The binder covers an acidic surface on the CIDE-N domain of human lipid transferase CIDEB, where aspartates and glutamates surround a small patch of phenylalanine and leucines.

Target sequence: PQRPFRVCDHKRTIRKGLTAATRQELLAKALETLLLNGVLTLVLEEDGTAVDSEDFFQLLEDDTCLMVLQSGQSWSP

Starting antibody Fv: VH: EVQLVQSGAEVKKPGESLKISCKGSGYTKPYQFIGWVRQMPGKGLEWMGIIFIKYSKKRYSPSFQGQVTISADKSITTAYLQWSSLKASDTAMYYCARVNGRMRFEYWGQGTLVTVSS VL: DIVMTQTPLSSPVTLGQPASISCRSSQSVVDSDGNTKLSWLQQRPGQPPRLLIYDVTNRASGVPDRFSGSGAGTDFTLKISRVEAEDVGVYYCMQSINFLGTFGGGTKVEIK

The two are predicted to dock like this:
């Protein structure tokens, strides 16, 4: 089932509400919606914890704040 | 440096309650998954369940669902395993382990021996 | 539940000789990301378990290269190329699909 998330870029200058059923779907939507390119990695916005598996993604609560990182970008507080 | 320190050995009678702990120290913020493993005397390892401390999200192995409670206090980076009514068959060594989001083991606690006898 | 079946139950080995431990899963242990979630753990006498191999073939940090993992489908193998005295202990395979782990029954490696 589709679940809502809040997704931002690494500088937190663009924020979008996205729905997705899977981690791959979320990343694909973030790539398009945030006008990014390349392979994205997914982290928790609050602390930078990598969300690097579907199993972990499925444990996240609805409306969890997430950040996507392009190659070479890092999470910062 | 990261450590997992478990509470001390316990000797209990059947029917008593018990709560044992697994406390993380060092830099643990990005790695807030704690799993619990039982090892009955002379037996192999059994996965009991896991908790993601940040959101208190947990999954139990089916044979342990309803038999124990896994919980956490994120303010002190501590996971707990508790029984409302111990049985003699709960006599075992209990290990906690920190795993990452791909369930790769990173660190293990030293174990807590629980002995339940009348 | 995914059942993990290990053989042999006991593997007495002459020091310096190879050891081979087999693990079979009752069903696929490939997750939705395409990763094969098969690990090997070592438990030395009186110690907690430690991770040796993850994702079938990857050695964990600090694990000597005499340990290697292999496998495909539902059949997996841990090999120790030259058994040393410190390798005495019980070895477990484990699948970890959906955070719901299942261990094999264990294989005791001992020096004869």

Numbering runs sequentially along each chain. Every structure and outcome here is computed, and none has been checked by experiment. Each design is compared with the parent sequence, the best one so far.

## Design 1: Two phenylalanines

Heavy-chain F33L and F52Y replace rings that both rest on target F56, with F33 also touching target L59. Predicted affinity is slightly higher, and both replacements are kept. L33 retains F56, while Y52 covers F56 and L59. Heavy-chain Y31, K57 and R59 join this patch, suggesting fuller hydrophobic burial.

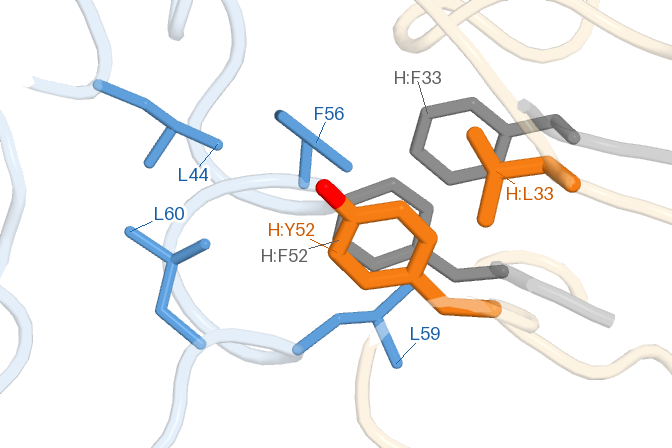
Heavy-chain F33L and F52Y beside target F56 and L59, with old side chains gray, new ones orange and target residues blue. In every panel, a dashed line is a polar contact in that particular model; the discussion ignores those that don't recur across predictions.

## Design 2: Both CDR1 loops

Heavy-chain Y31H alters a contact with target T49 and F56, and light-chain S32D replaces a serine grazing target E54. The pair comes out behind in the prediction. H31 hydrogen-bonds to target D47 and D32 reaches target Q24, but the pose shifts. Lost bonds to target D52 and S53 may outweigh these gains.

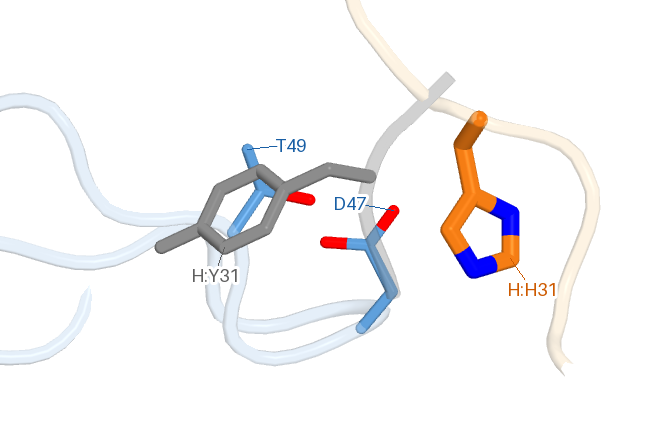
Heavy-chain Y31H near target D47 and T49, with the old binder overlaid on the new pose.

## Design 3: Two asparagines and a leucine

Heavy-chain Y55N and G101N accompany light-chain F99L. The old residues meet, respectively, target E61, target S53, and target D55, F56 and L59. Predicted affinity is essentially unchanged, so the parent sequence stays. N55 bonds to the backbone of target L59, but the S53 hydrogen bond disappears and L99 leaves L59; gains and losses plausibly cancel.

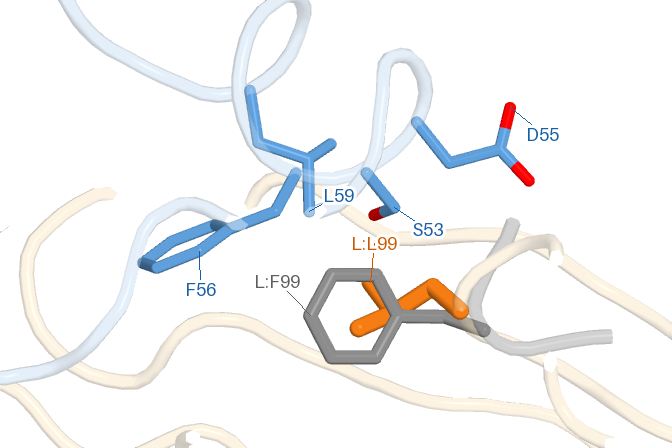
Light-chain F99L near target D55, F56 and L59, with the binders overlaid.

## Design 4: A CDR-H2 lysine

Heavy-chain K54Y replaces a lysine that lies against target L44 and forms salt bridges with target E46 and D47. The change is computed to be strongly unfavorable. No reliable pose emerges, suggesting that this parent sequence depends on those charge pairs.

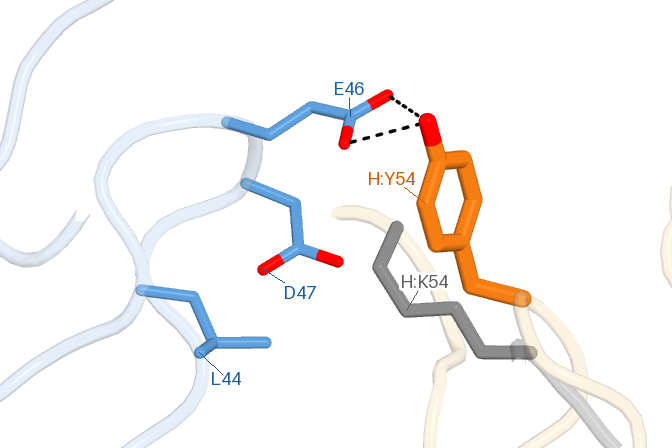
Heavy-chain K54Y with target L44, E46 and D47.

## Design 5: A CDR-L3 ring

Light-chain F99L alone removes the ring lying on target D55, F56 and L59. Predicted affinity is lower. Leucine keeps these partners and adds a backbone hydrogen bond to D55, but the binder shifts. The cost may lie in heavy-chain contacts lost at target F56, L59 and E61.

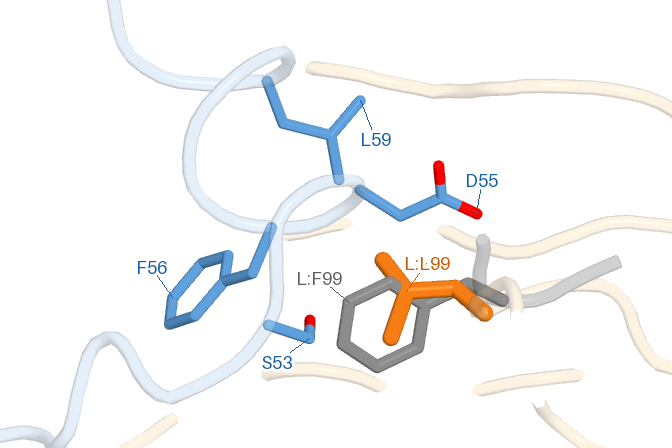
Light-chain F99L against target D55, F56 and L59, with the binders overlaid.

## Design 6: Redistributing charge

Heavy-chain Y52D and R102S come with light-chain D33Y. The tyrosine covers target F56 and L59, the arginine pairs with target D52, and the aspartate bonds to the backbone of target E54. The design comes out far behind in the prediction, with no dependable pose. Placing a carboxylate against hydrophobic residues and removing a salt bridge could both hurt, though no replacement is isolated.

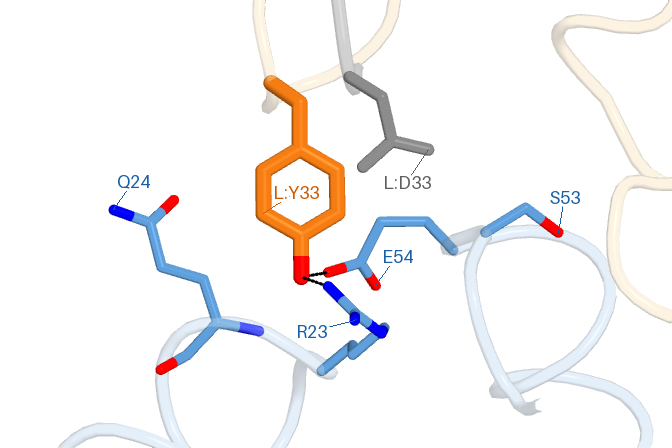
Light-chain D33Y with target R23, Q24, S53 and E54.

## Design 7: Across the heavy-chain loops

Heavy-chain Y31F, Y52I and R102N alter tyrosines on target T49, F56 and L59 and the salt bridge to target D52. Together they are computed to be unfavorable. In a shifted pose, F31 touches target L44, F56 and L60, but I52 keeps only L59 and N102 meets D52 without a charge. Either loss may contribute.

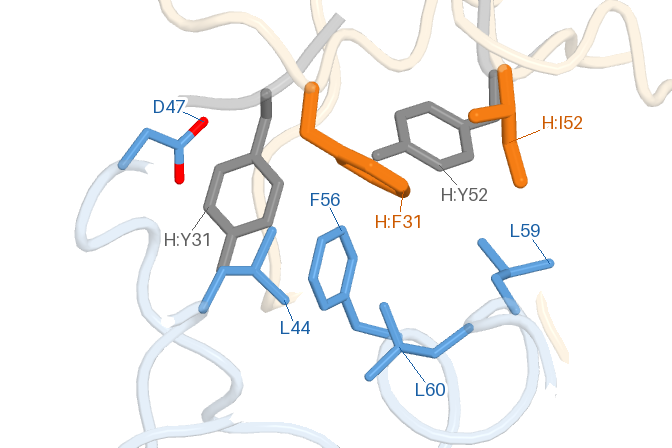
Heavy-chain Y31F and Y52I near target L44, F56, L59 and L60, with the binders overlaid.

## Design 8: Recombining replacements

Heavy-chain Y55N joins light-chain S32D and F99L. The old tyrosine touches target E61, the serine skims target E54, and the phenylalanine covers target D55, F56 and L59. This combination comes out ahead in the prediction and becomes the parent sequence.

N55 bonds to the backbone of target L59, D32 meets target Q24, and the L99 backbone bonds to target D55. As the pose shifts, heavy-chain R104 gains a salt bridge to target D52. Each replacement appears earlier in a design that brings no gain, so the benefit probably depends on their combination.

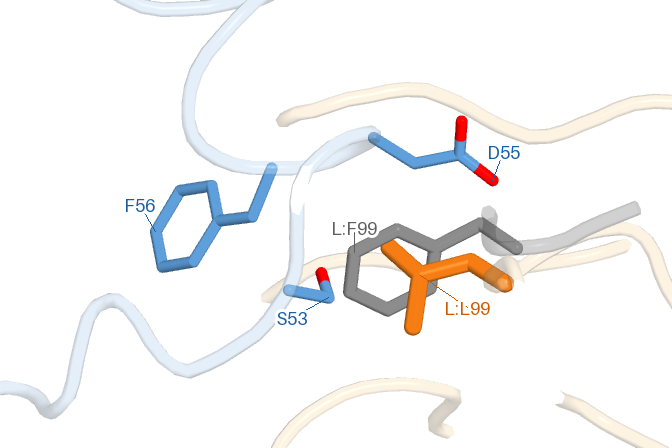
Light-chain F99L beside target S53, D55 and F56, with the binders overlaid.

## Design 9: Arginine to lysine

Heavy-chain R104K replaces the arginine holding both the carboxylate and the backbone of target D52. Predicted affinity is much lower. Lysine merely brushes target S53. Charge alone seems insufficient, probably because this site needs arginine's reach and multiple hydrogen-bond donors.

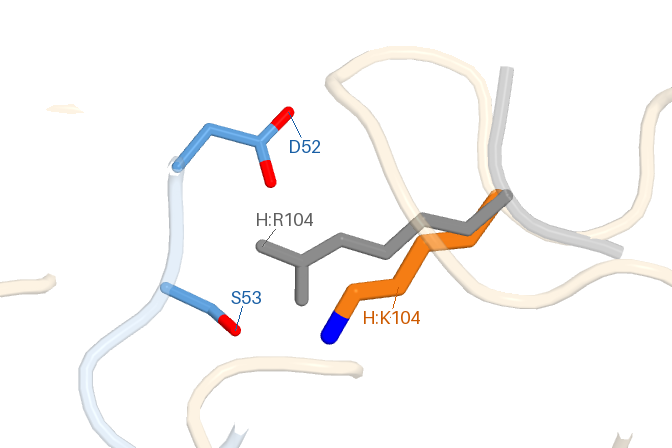
Heavy-chain R104K with target D52 and S53.

## Design 10: Histidine and threonine

Heavy-chain Y31H changes a residue now without a steady partner, and light-chain N98T changes one touching target D55. The prediction is about level, and neither is kept. H31 remains unengaged and T98 still touches D55, consistent with little effect.

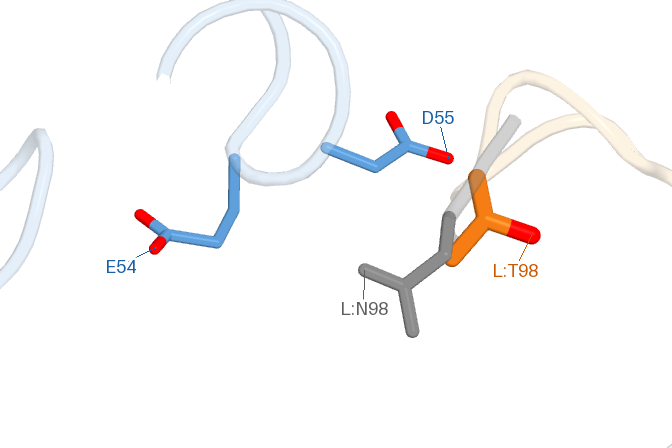
Light-chain N98T beside target E54 and D55.

## Design 11: Histidine and asparagine

Heavy-chain Y31H and G101N replace the unengaged tyrosine and a glycine grazing target D52. Predicted affinity hardly moves, and the parent sequence stands. H31 hydrogen-bonds to target E46, and N101 to target D47, T49 and A50. The contacts do not explain the absence of a gain.

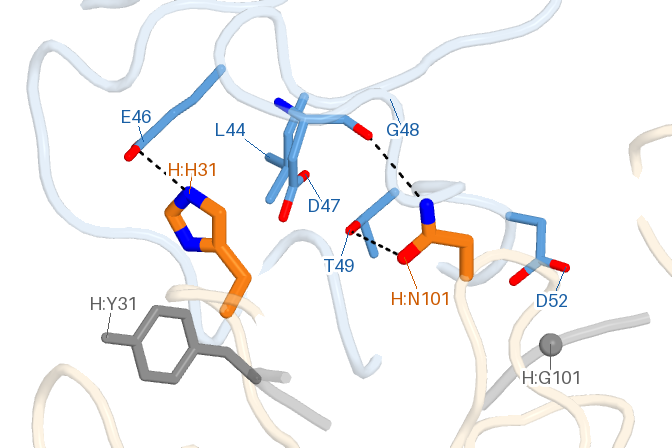
Heavy-chain Y31H and G101N near target E46, D47, T49 and D52.

## Design 12: Along the target helices

Heavy-chain R59Y replaces a salt-bridge partner of target D55, while light-chain D32H and N98M alter contacts with target Q24 and D55, respectively. The set is computed to be highly unfavorable. H32 keeps Q24, but Y59 lies on target L59 and M98 scarcely reaches D55. A loosened hold on D55 is a likely cause.

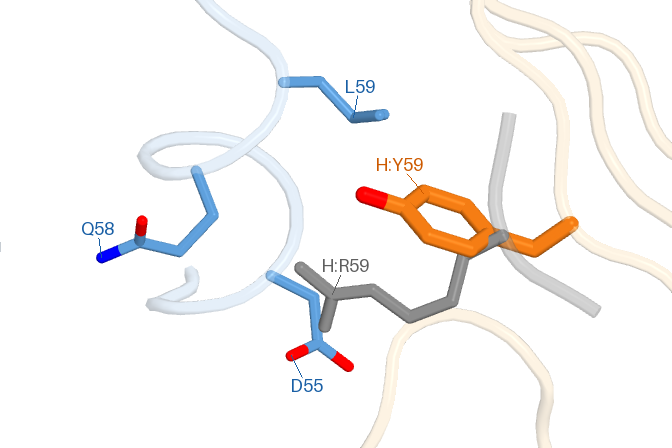
Heavy-chain R59Y with target D55, Q58 and L59.

## Design 13: Histidine and phenylalanine

Heavy-chain Y31H and E106F replace residues with no steady target contact. The design comes out behind in the prediction. H31 bonds to target E46 and F106 finds no partner, while heavy-chain R104 loses its salt bridge to target D52. E106 may help position that arginine.

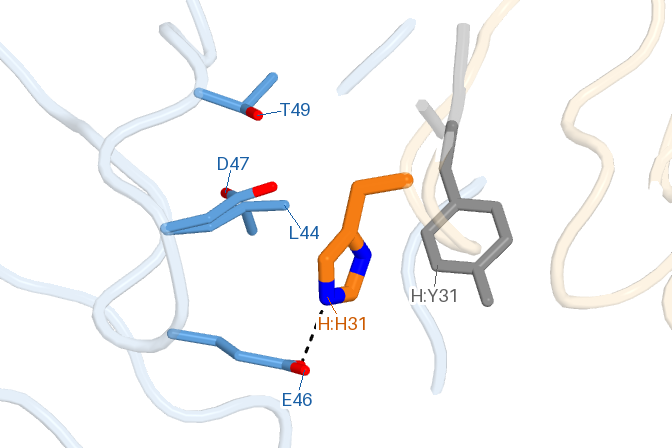
Heavy-chain Y31H near target L44, E46, D47 and T49.

## Design 14: Histidine and tyrosine

Heavy-chain Y31H and K54Y replace the unengaged tyrosine and the lysine paired with target E46. Predicted affinity is higher, and both pass into the parent sequence. H31 rests on target L44 and T49 and hydrogen-bonds to E46, which Y54 only grazes. Histidine may take over the lysine's role, which could explain the contrast with design 4, although the parent sequence also differs.

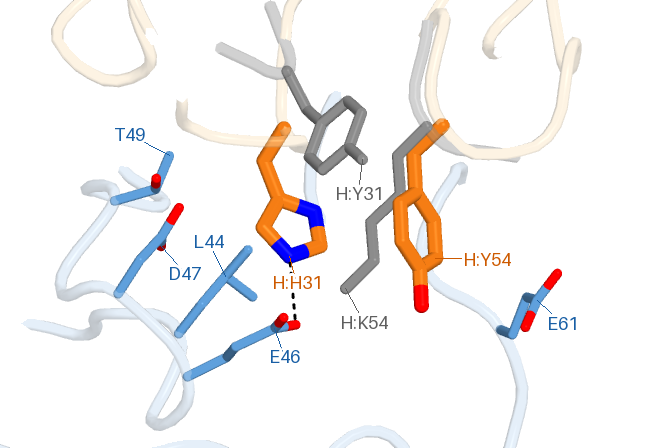
Heavy-chain Y31H and K54Y near target L44, E46 and T49.

## Design 15: A CDR-H3 methionine

Heavy-chain M103Q replaces a methionine lying against target S53. It comes out slightly ahead in the prediction and is kept. Glutamine makes no lasting target contact, so the contacts leave this small gain unexplained.

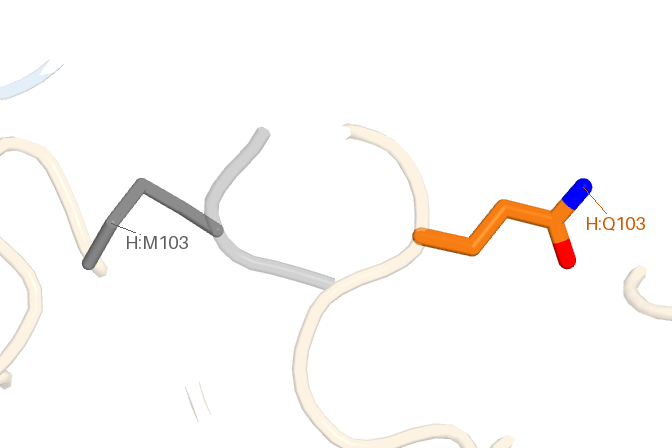
Heavy-chain M103Q with the binders overlaid and no target residue near enough to draw.

## What the predictions favor

The best design is design 15, with predicted affinity far higher than at the start and a confidently modelled interface. It carries heavy-chain Y31H, F33L, F52Y, K54Y, Y55N and M103Q, with light-chain S32D and F99L.

Final sequence: VH: EVQLVQSGAEVKKPGESLKISCKGSGYTKPHQLIGWVRQMPGKGLEWMGIIYIYNSKKRYSPSFQGQVTISADKSITTAYLQWSSLKASDTAMYYCARVNGRQRFEYWGQGTLVTVSS VL: DIVMTQTPLSSPVTLGQPASISCRSSQSVVDDDGNTKLSWLQQRPGQPPRLLIYDVTNRASGVPDRFSGSGAGTDFTLKISRVEAEDVGVYYCMQSINLLGTFGGGTKVEIK

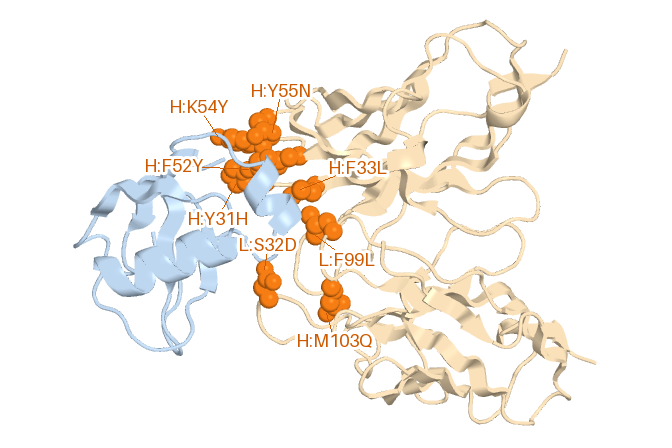
The final complex, with the target pale blue, the binder pale orange and changed side chains as orange spheres.

The predictions favor hydrophobic cover over target F56, L59 and L60, supplied by heavy-chain L33, I50 and aromatic Y52. Around it, they favor arginines at heavy-chain 59 and 104, paired with target D55 and D52. Light-chain residues 98 to 100 add hydrogen bonds around D55, and acidic light-chain D33 pairs with target R23. Polar heavy-chain H31 and N55 bond to target E46 and the backbone of target L59.

They argue against lysine at heavy-chain 104 and, less directly, against losing the ring at heavy-chain 52 or leaving target E46, D52 or D55 without a polar partner. Heavy-chain K54Y and light-chain F99L are each computed to be unfavorable when tried alone, so they are best carried together with their companion replacements.